Side-chain replacements in a minibinder against a DUF1492 protein

Target, a DUF1492 domain-containing protein from Bacilli: MEAKEYLKQTDGLQHHIDLLKIEVEQLQLQSQSVQGVEYGERISSPNRNTEAPFVRCLLRKQAVEEQIKREEEYLSSLKLDISDAIDKLDSVDERILLRARYINSSSWDEIANQLNYSLRSTHRIHAQALQHFVIPK

Starting binder, 74 residues: SQPMSDFLEFREDMEEFRRDHPAAKPAVDAVLRKYGPLAFRAAQGGGSPEAEEAMKQITYRMMDEFEDIIVAYN

This is the structural model for those sequences.
């Protein structure tokens, strides 16, 4: 695995977690619609057939919430490993750049401004940092 | 515009890199062929906010692919 591919995992994981959070919101809205029908008809009826869609919706929502938790824990662990690996770089500029990009999710314009460099110089520093970066483990 | 200026600077750097690294010429030429037409189309947008944003994103994607070439051939 190349250094850039490894470092980009943080953005990919964050994006996937964000999509899962949207799915949880949609399942919550869906469960509220089904729950409203269930309460409006009969709450205590053991033979009402609307309970299966409501229960299935809640079980799916819970499963997605558990997946979000696991992925957030993995992302946090990954960021700690990346932070430790960044700290092994000799160059101050390379450490600042990689941390800004892959830990703090800064845009290239923001990084260039933070370093007080042109986009061209920022790109050169990034390429050098990737060549020096050692993937942990 | 700034995004256009940045694109042209990276194109210049890529042309210099292929002169300095002849083995990289096919890879550099492939990236230039990919992003040149996209940048030309974005430039026709007359400087609108949408055209400026498109140019910026095209430049970032070209930067990303040029970087892989630098790492592979340096």
């Amino acid at each position: 695995m190349e250094a850039k591919e490894y470092l980009k995992q943080t953005d990919g994981l964050q994006h996937h977690i964000d999509l899962l959070k949207i799915e949880v919101e949609q399942l919550q809205l869906q469960s509220q619609s089904v729950q409203g029908v269930e309460y409006g008809e009969r709450i205590s009826s053991p033979n009402r057939n609307t309970e299966a869609p409501f229960v299935r919706c809640l079980l799916r929502k819970q499963a997605v919430e558990e997946q979000i938790k696991r992925e957030e824990e993995y992302l946090s662990s990954l960021k700690l490993d990346i932070s430790d690996a960044i700290d092994k770089l000799d160059s101050v500029d390379e450490r600042i750049l990689l941390r800004a990009r892959y830990i703090n999710s800064s845009s290239w314009d923001e990084i260039a401004n933070q370093l007080n460099y042109s986009l061209r110089s920022t790109h050169r520093i990034h390429a050098q940092a990737l060549q020096h970066f050692v993937i942990p483990k | 515009s700034q995004p256009m200026s940045d694109f042209l600077e990276f194109r210049e750097d890529m042309e210099e890199f292929r002169r300095d690294h002849p083995a990289a010429k096919p890879a550099v030429d492939a990236v230039l062929r990919k992003y040149g037409p996209l940048a030309f189309r974005a430039a026709q947008g007359g400087g609108s906010p949408e055209a400026e944003e498109a140019m910026k994103q095209i430049t970032y994607r070209m930067m990303d692919e040029f970087e892989d070439i630098i790492v592979a051939y340096n």

The target site is helical and largely basic: Lys4, Lys8, Arg120 and Arg124, along with the acidic Asp109, accompany a packing surface formed by Trp108, Leu119, His123, His126, Ala127 and Leu130. The binder meets it with helices 1 and 3. All structures and binding effects here are computed, not measured. Each step starts from the best design so far, the parent sequence.

Step 1. K56R+D64V alters two charges on helix 3: Lys56 pairs with the target's Asp109, and Asp64 with its Lys4 and Lys8. The prediction is a far worse binder. No reliable pose emerges. Arginine keeps its position's charge while valine does not, so losing Asp64 is the likelier cause, though neither replacement is tested alone.

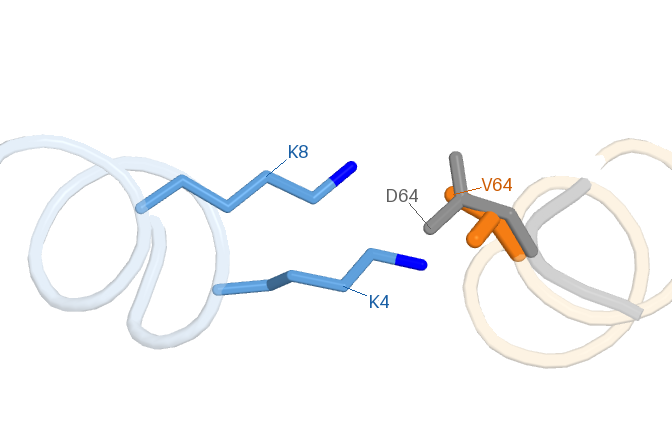
D64V laid onto the parent's pose near target Lys4 and Lys8, with the old side chain gray, the new one orange and target residues blue. Throughout, dashed lines are the polar contacts of just the one model drawn; the text counts only contacts that most of the models share.

Step 2. F10I+R33E replaces Phe10, which lies against target Leu119, Arg120 and His123, and Arg33, which has no stable partner on the target. The pair is predicted to strengthen binding and is carried forward. Ile10 keeps Arg120 and His123, Glu33 stays unengaged, and the binder's Asp13 and Ile70 gain packing against target Arg120 and Ala127, respectively. A smaller residue at 10 may let the helices settle, but the added negative charge could also suit this basic site.

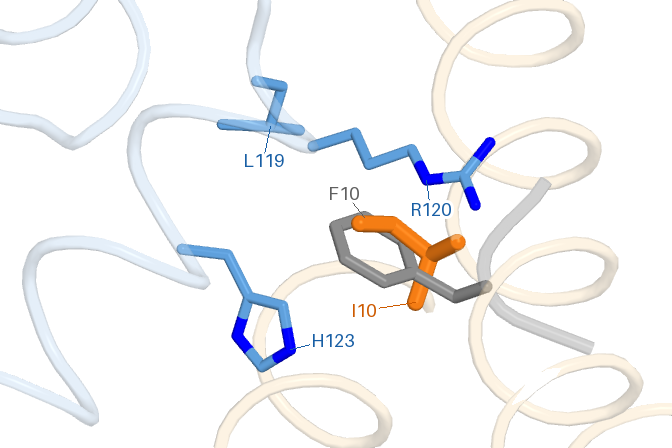
F10I beside target Leu119, Arg120 and His123.

Step 3. In D6L+M63Y+E67T, the outgoing Asp6 touches target Leu119 near Asp109, Met63 covers Trp108, Leu119 and His123, and Glu67 engages Lys4, His123 and His126. Computationally, this variant binds far less favorably than the parent sequence. It cannot be placed with confidence. Tyrosine may not fit where the flexible methionine does, although any of the replacements could contribute.

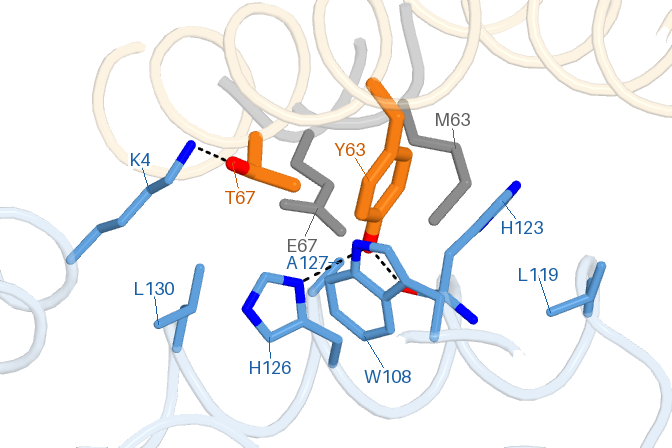
M63Y+E67T with target Lys4, Trp108, Leu119, His123 and His126.

Step 4. K56L+D64Q+E67Y replaces the binder's lysine paired with target Asp109 and two acids paired with target Lys4, of which Asp64 also reaches Lys8. With these in place, the binder is expected to bind much worse. Its position on the target is unresolved, plausibly because helix 3 gives up so much charge pairing at once.

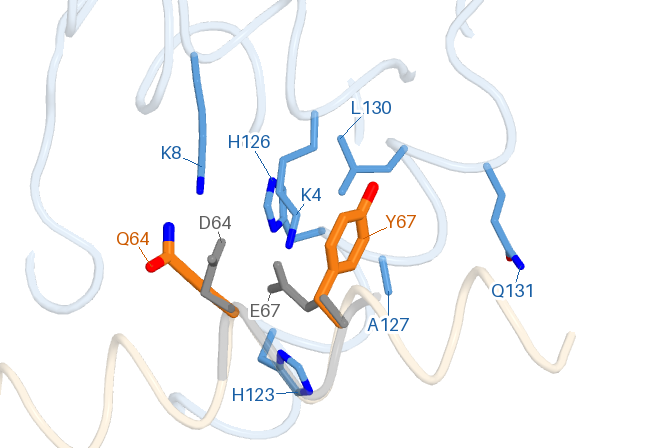
D64Q+E67Y laid onto the parent's pose near target Lys4, Lys8, His123 and His126.

Step 5. Y60I+D68Y changes Tyr60, which rests on target Trp108 and Leu119 and hydrogen-bonds to Asp109, and Asp68, a partner of target Lys4. Modelled binding is severely compromised. Ile60 only grazes Trp108, while Tyr68 lies against the target's Lys4 and Glu5, hydrogen-bonding to the latter. These contacts apparently cannot make up for the lost ring and salt bridge.

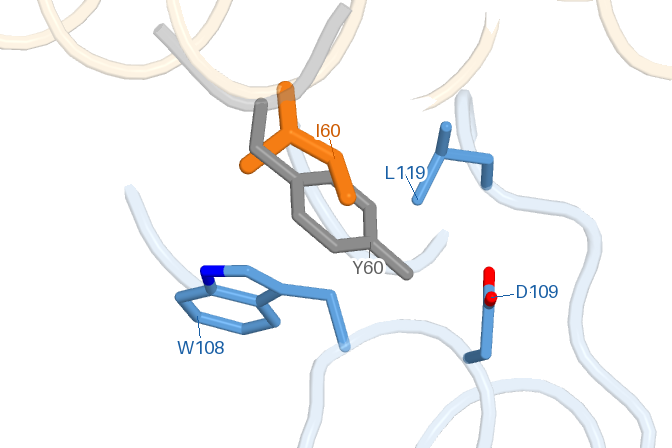
Y60I with target Trp108, Asp109 and Leu119.

Step 6. K56N+Y60M+V71Q replaces both binder partners of target Asp109, along with Val71, which touches target Gln131. The computed result is a much worse binder. Asn56 offers Asp109 a hydrogen bond instead of a salt bridge, Met60 contacts target Trp108 and Asp109 but not Leu119, and Gln71 shifts to target Leu130. A looser hold around Asp109 and Leu119 is a reasonable explanation.

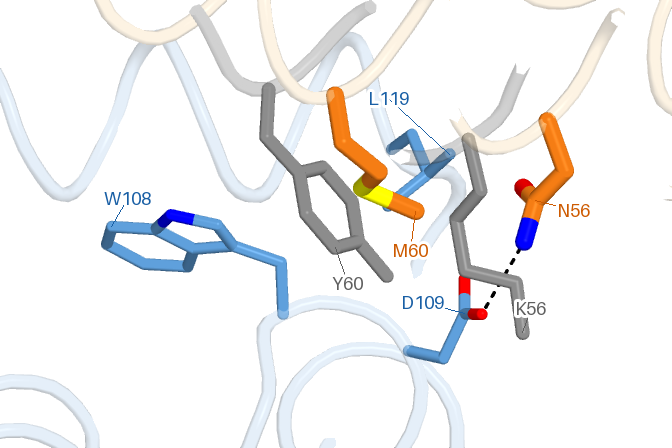
K56N+Y60M with target Trp108, Asp109 and Leu119.

Step 7. F17Y adds a hydroxyl to a helix 1 ring that just brushes target Arg124. It is predicted to leave binding essentially unchanged, and the parent sequence stays. Tyr17 remains just as peripheral, which probably explains the result, although the binder's Asp13 gains a hydrogen bond to target His123.

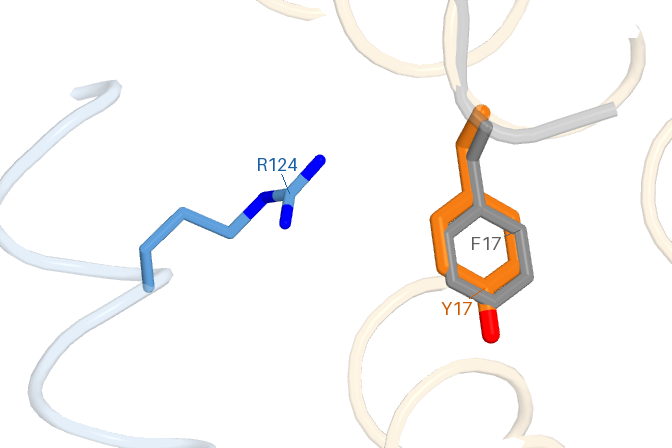
F17Y near target Arg124.

Step 8. E67Q neutralizes Glu67, which forms a salt bridge with target Lys4 and hydrogen bonds with His123 and His126. Computed binding is comparable to that of the parent sequence, which is retained. Gln67 lies along target Lys4, His126, Ala127 and Leu130, and the binder's Val71 reaches target Glu2. Packing seems able to stand in for the polar bonds here.

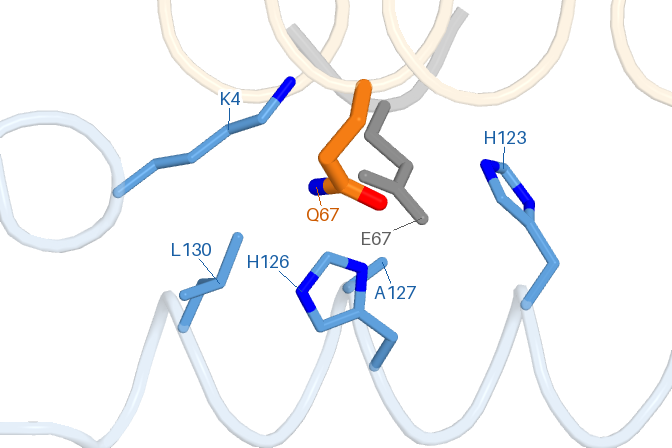
E67Q among target Lys4, His123, His126, Ala127 and Leu130.

Step 9. F66Y modifies the helix 3 ring that sits against target His123. With it in place, weaker binding is expected. Tyr66 keeps that contact and adds a hydrogen bond to target Arg124, so the contacts alone do not explain the loss. In general, a new hydrogen bond need not repay the cost of taking its partners out of water.

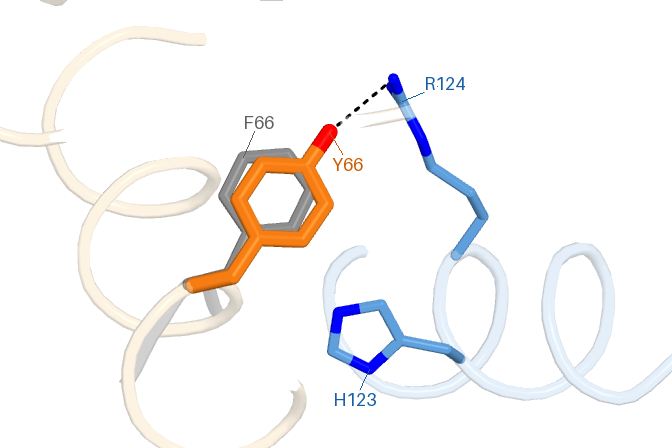
F66Y beside target His123 and Arg124.

Step 10. D6F+Y60M changes two binder residues touching target Leu119, with Tyr60 also engaging Trp108 and Asp109. Predicted binding suffers badly. Phe6 meets target Leu119 and Arg120, and Met60 keeps Trp108 and Leu119 but has no hydrogen bond to Asp109. The binder's Ile10, Asp13 and Met63 all lose some packing, suggesting a disturbance across both helices.

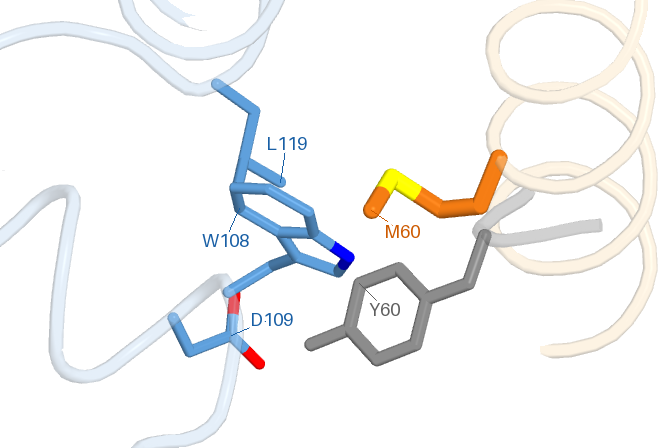
Y60M with target Trp108, Asp109 and Leu119.

Step 11. F66Q swaps the ring against target His123 for a flexible amide. The prediction is a better binder, and this becomes the parent sequence. Gln66 still contacts His123, while the binder's Ile10 trades His123 for target Leu119. Position 66 evidently does not require a ring, but the contacts give no clear reason for the gain.

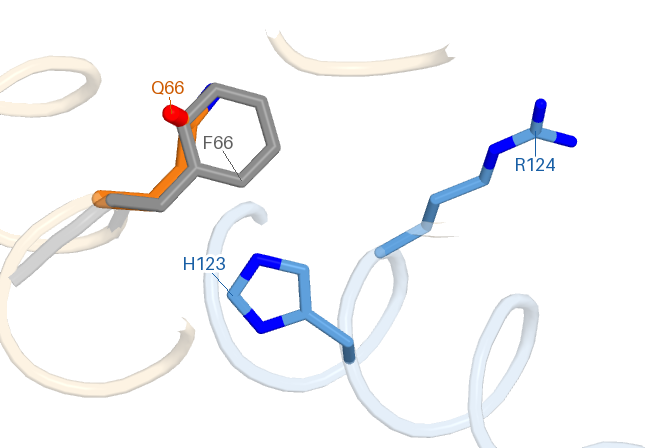
F66Q beside target His123 and Arg124.

Step 12. M63V shortens the side chain spanning target Trp108, Leu119 and His123. It is predicted to weaken binding sharply. Val63 reaches only His123; the binder also loses Ile10's contact with Leu119 and Glu12's salt bridge to target Arg120. As a single replacement, this points directly to position 63, where short, branched valine probably cannot fill methionine's space.

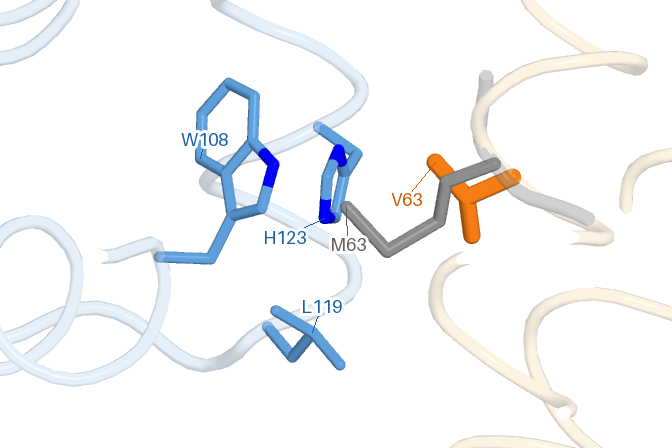
M63V with target Trp108, Leu119 and His123.

Step 13. E9D+Q66F+V71L shortens Glu9, which leans on target Arg120, restores the ring at target His123, and enlarges Val71, which only skims target Glu2, Leu130 and Gln131. Computationally, it binds more favorably than the parent sequence, and all three replacements are kept. Asp9 adds a salt bridge and a backbone hydrogen bond with Arg120, Phe66 holds His123, and Leu71 settles against target Lys4, Leu130 and Gln131. The gains at 9 and 71 are plausible causes, but neither is isolated.

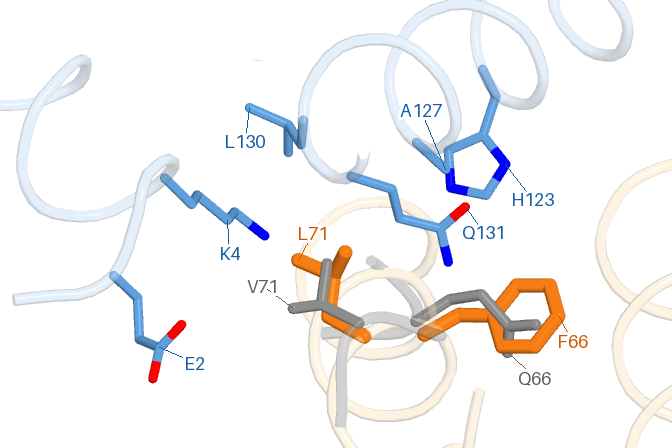
Q66F+V71L with target Glu2, Lys4, His123, Ala127, Leu130 and Gln131.

Step 14. R41E reverses a charge on helix 2, where Arg41 makes no lasting target contact. Binding is expected to stay about the same, and the replacement is not kept. Glu41 is equally unengaged, suggesting that extra negative charge away from the interface is not enough to help.

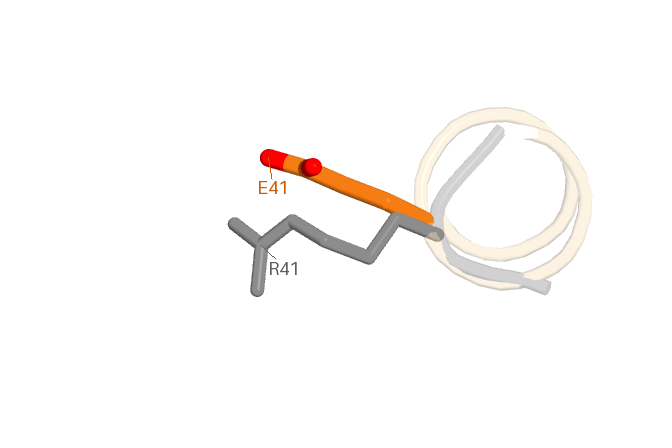
R41E, with no target residue close enough to draw.

Step 15. D6Y+I70V changes Asp6, against target Leu119, and Ile70, against target Ala127. Modelled binding is heavily compromised. Tyr6 still touches Leu119, but Val70 loses steady contact. The binder's Asp9 also loses its salt bridge to target Arg120, and its Ile10 and Glu67 lose some packing. Bulk at 6 may displace helix 1, though the shorter residue at 70 could contribute.

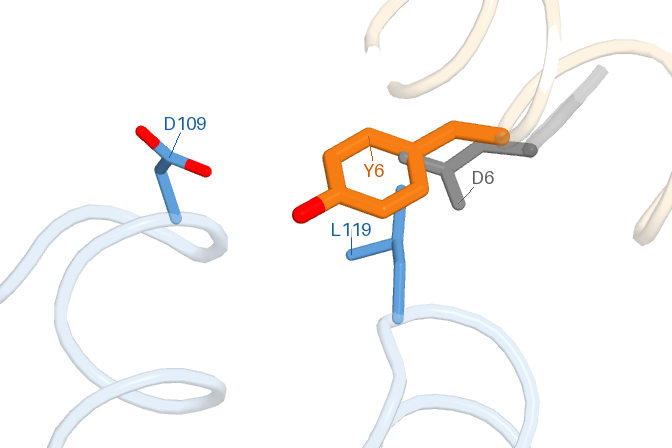
D6Y near target Asp109 and Leu119.

Step 16. E67K+N74R puts positive charges in place of Glu67, which engages target Lys4, His126 and Leu130, and the terminal Asn74, which grazes target Gln131. The computed outcome is a far worse binder. No dependable pose is found. Repulsion between the new Lys67 and target Lys4 is a likely cause, although Arg74 cannot be excluded.

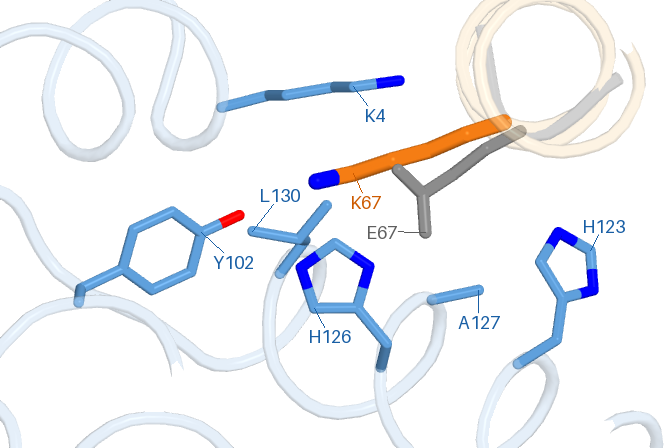
E67K laid onto the parent's pose near target Lys4, His126 and Leu130.

Step 17. E67L makes the same partner of target Lys4 and His126 hydrophobic. It is predicted to leave binding about where it is, so Glu67 stays. Leu67 fits against target Lys4, Ala127 and Leu130, while the binder's Asp64 loses its salt bridge to target Lys8. As with glutamine, packing appears to compensate for the missing charge.

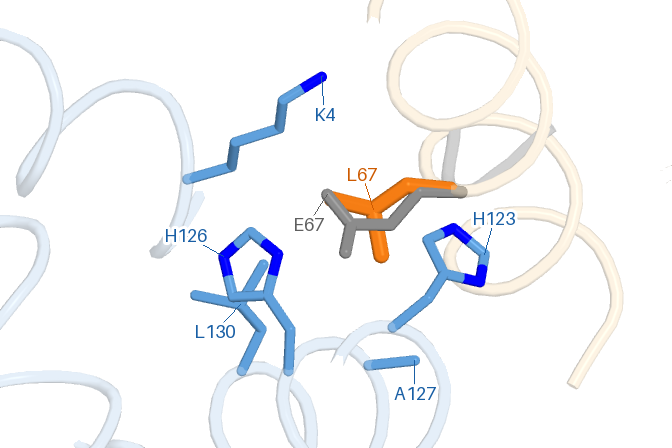
E67L among target Lys4, His123, His126, Ala127 and Leu130.

Step 18. D9E+F66Y+I70S changes the binder residues contacting target Arg120, His123 and Ala127, respectively. Computed binding is comparable to that of the parent sequence, which stands. Glu9 keeps only packing with Arg120, Tyr66 stays on His123, and Ser70 disengages. The contacts do not explain this tolerance, given F66Y's earlier cost, but it suggests that Tyr6 is the larger problem in step 15.

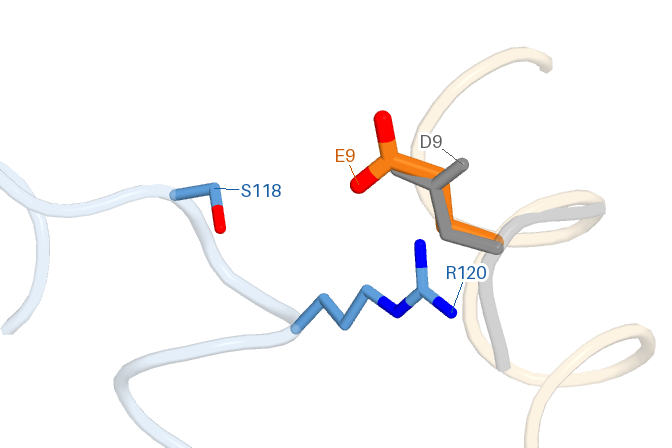
D9E beside target Ser118 and Arg120.

Step 19. D6L+M63W replaces Asp6, on target Leu119, and Met63, on Leu119 and His123. With both in place, much weaker binding is expected. Leu6 keeps Leu119, and Trp63 contacts target Trp108 and His123, hydrogen-bonding to the latter. However, the binder's Tyr60 loses Leu119 and its bond to the backbone of target Asp109. The large indole may crowd its neighbor, though Leu6 could share responsibility.

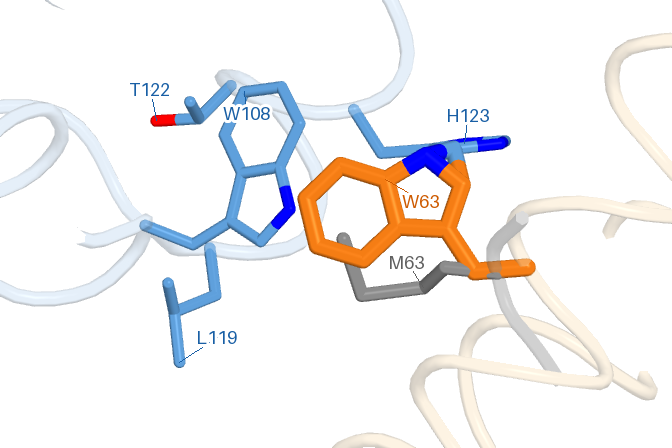
M63W with target Trp108, Leu119, Thr122 and His123.

The best design comes from step 13. It carries E9D+F10I+R33E+V71L and is predicted to bind far better than the start, with a confidently modelled interface.

Final binder: SQPMSDFLDIREDMEEFRRDHPAAKPAVDAVLEKYGPLAFRAAQGGGSPEAEEAMKQITYRMMDEFEDIILAYN

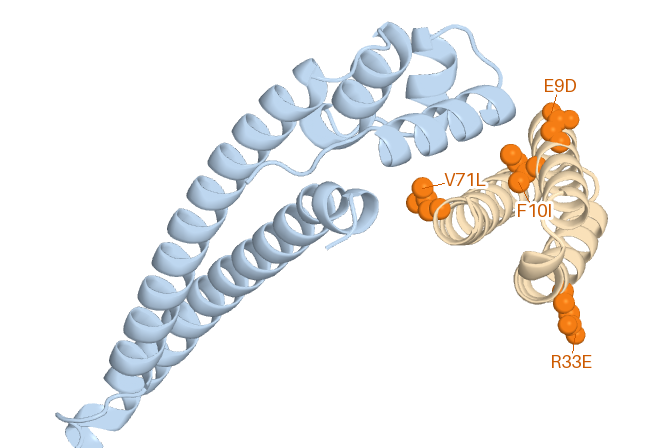
The final complex, with the target pale blue, the binder pale orange and side chains that differ from the start as orange spheres.

The predictions favor a helix 3 core of Tyr60 and Met63 over the target's Trp108, Leu119 and His123: a ring that can also hydrogen-bond to target Asp109, and a long, flexible hydrophobic chain. Only Met63 is tested alone. Around this core, they favor binder Lys56 opposite target Asp109, Asp64 and Asp68 facing the target's N-terminal lysines, and leucine at 71 reaching target Leu130 and Gln131. On helix 1, the favored arrangement is isoleucine at 10, with acids at 9, 12 and 13 gathered around target Arg120.

Binder position 67 accepts glutamate, glutamine or leucine, and position 66 accepts phenylalanine or glutamine, with glutamine ahead in the direct comparison. The predictions argue against valine at 63 and tyrosine alone at 66. On the evidence of combined replacements only, they also discourage aromatics at 63, large hydrophobic residues at 6, positive charge at 67, and giving up Lys56, Tyr60 or Asp64.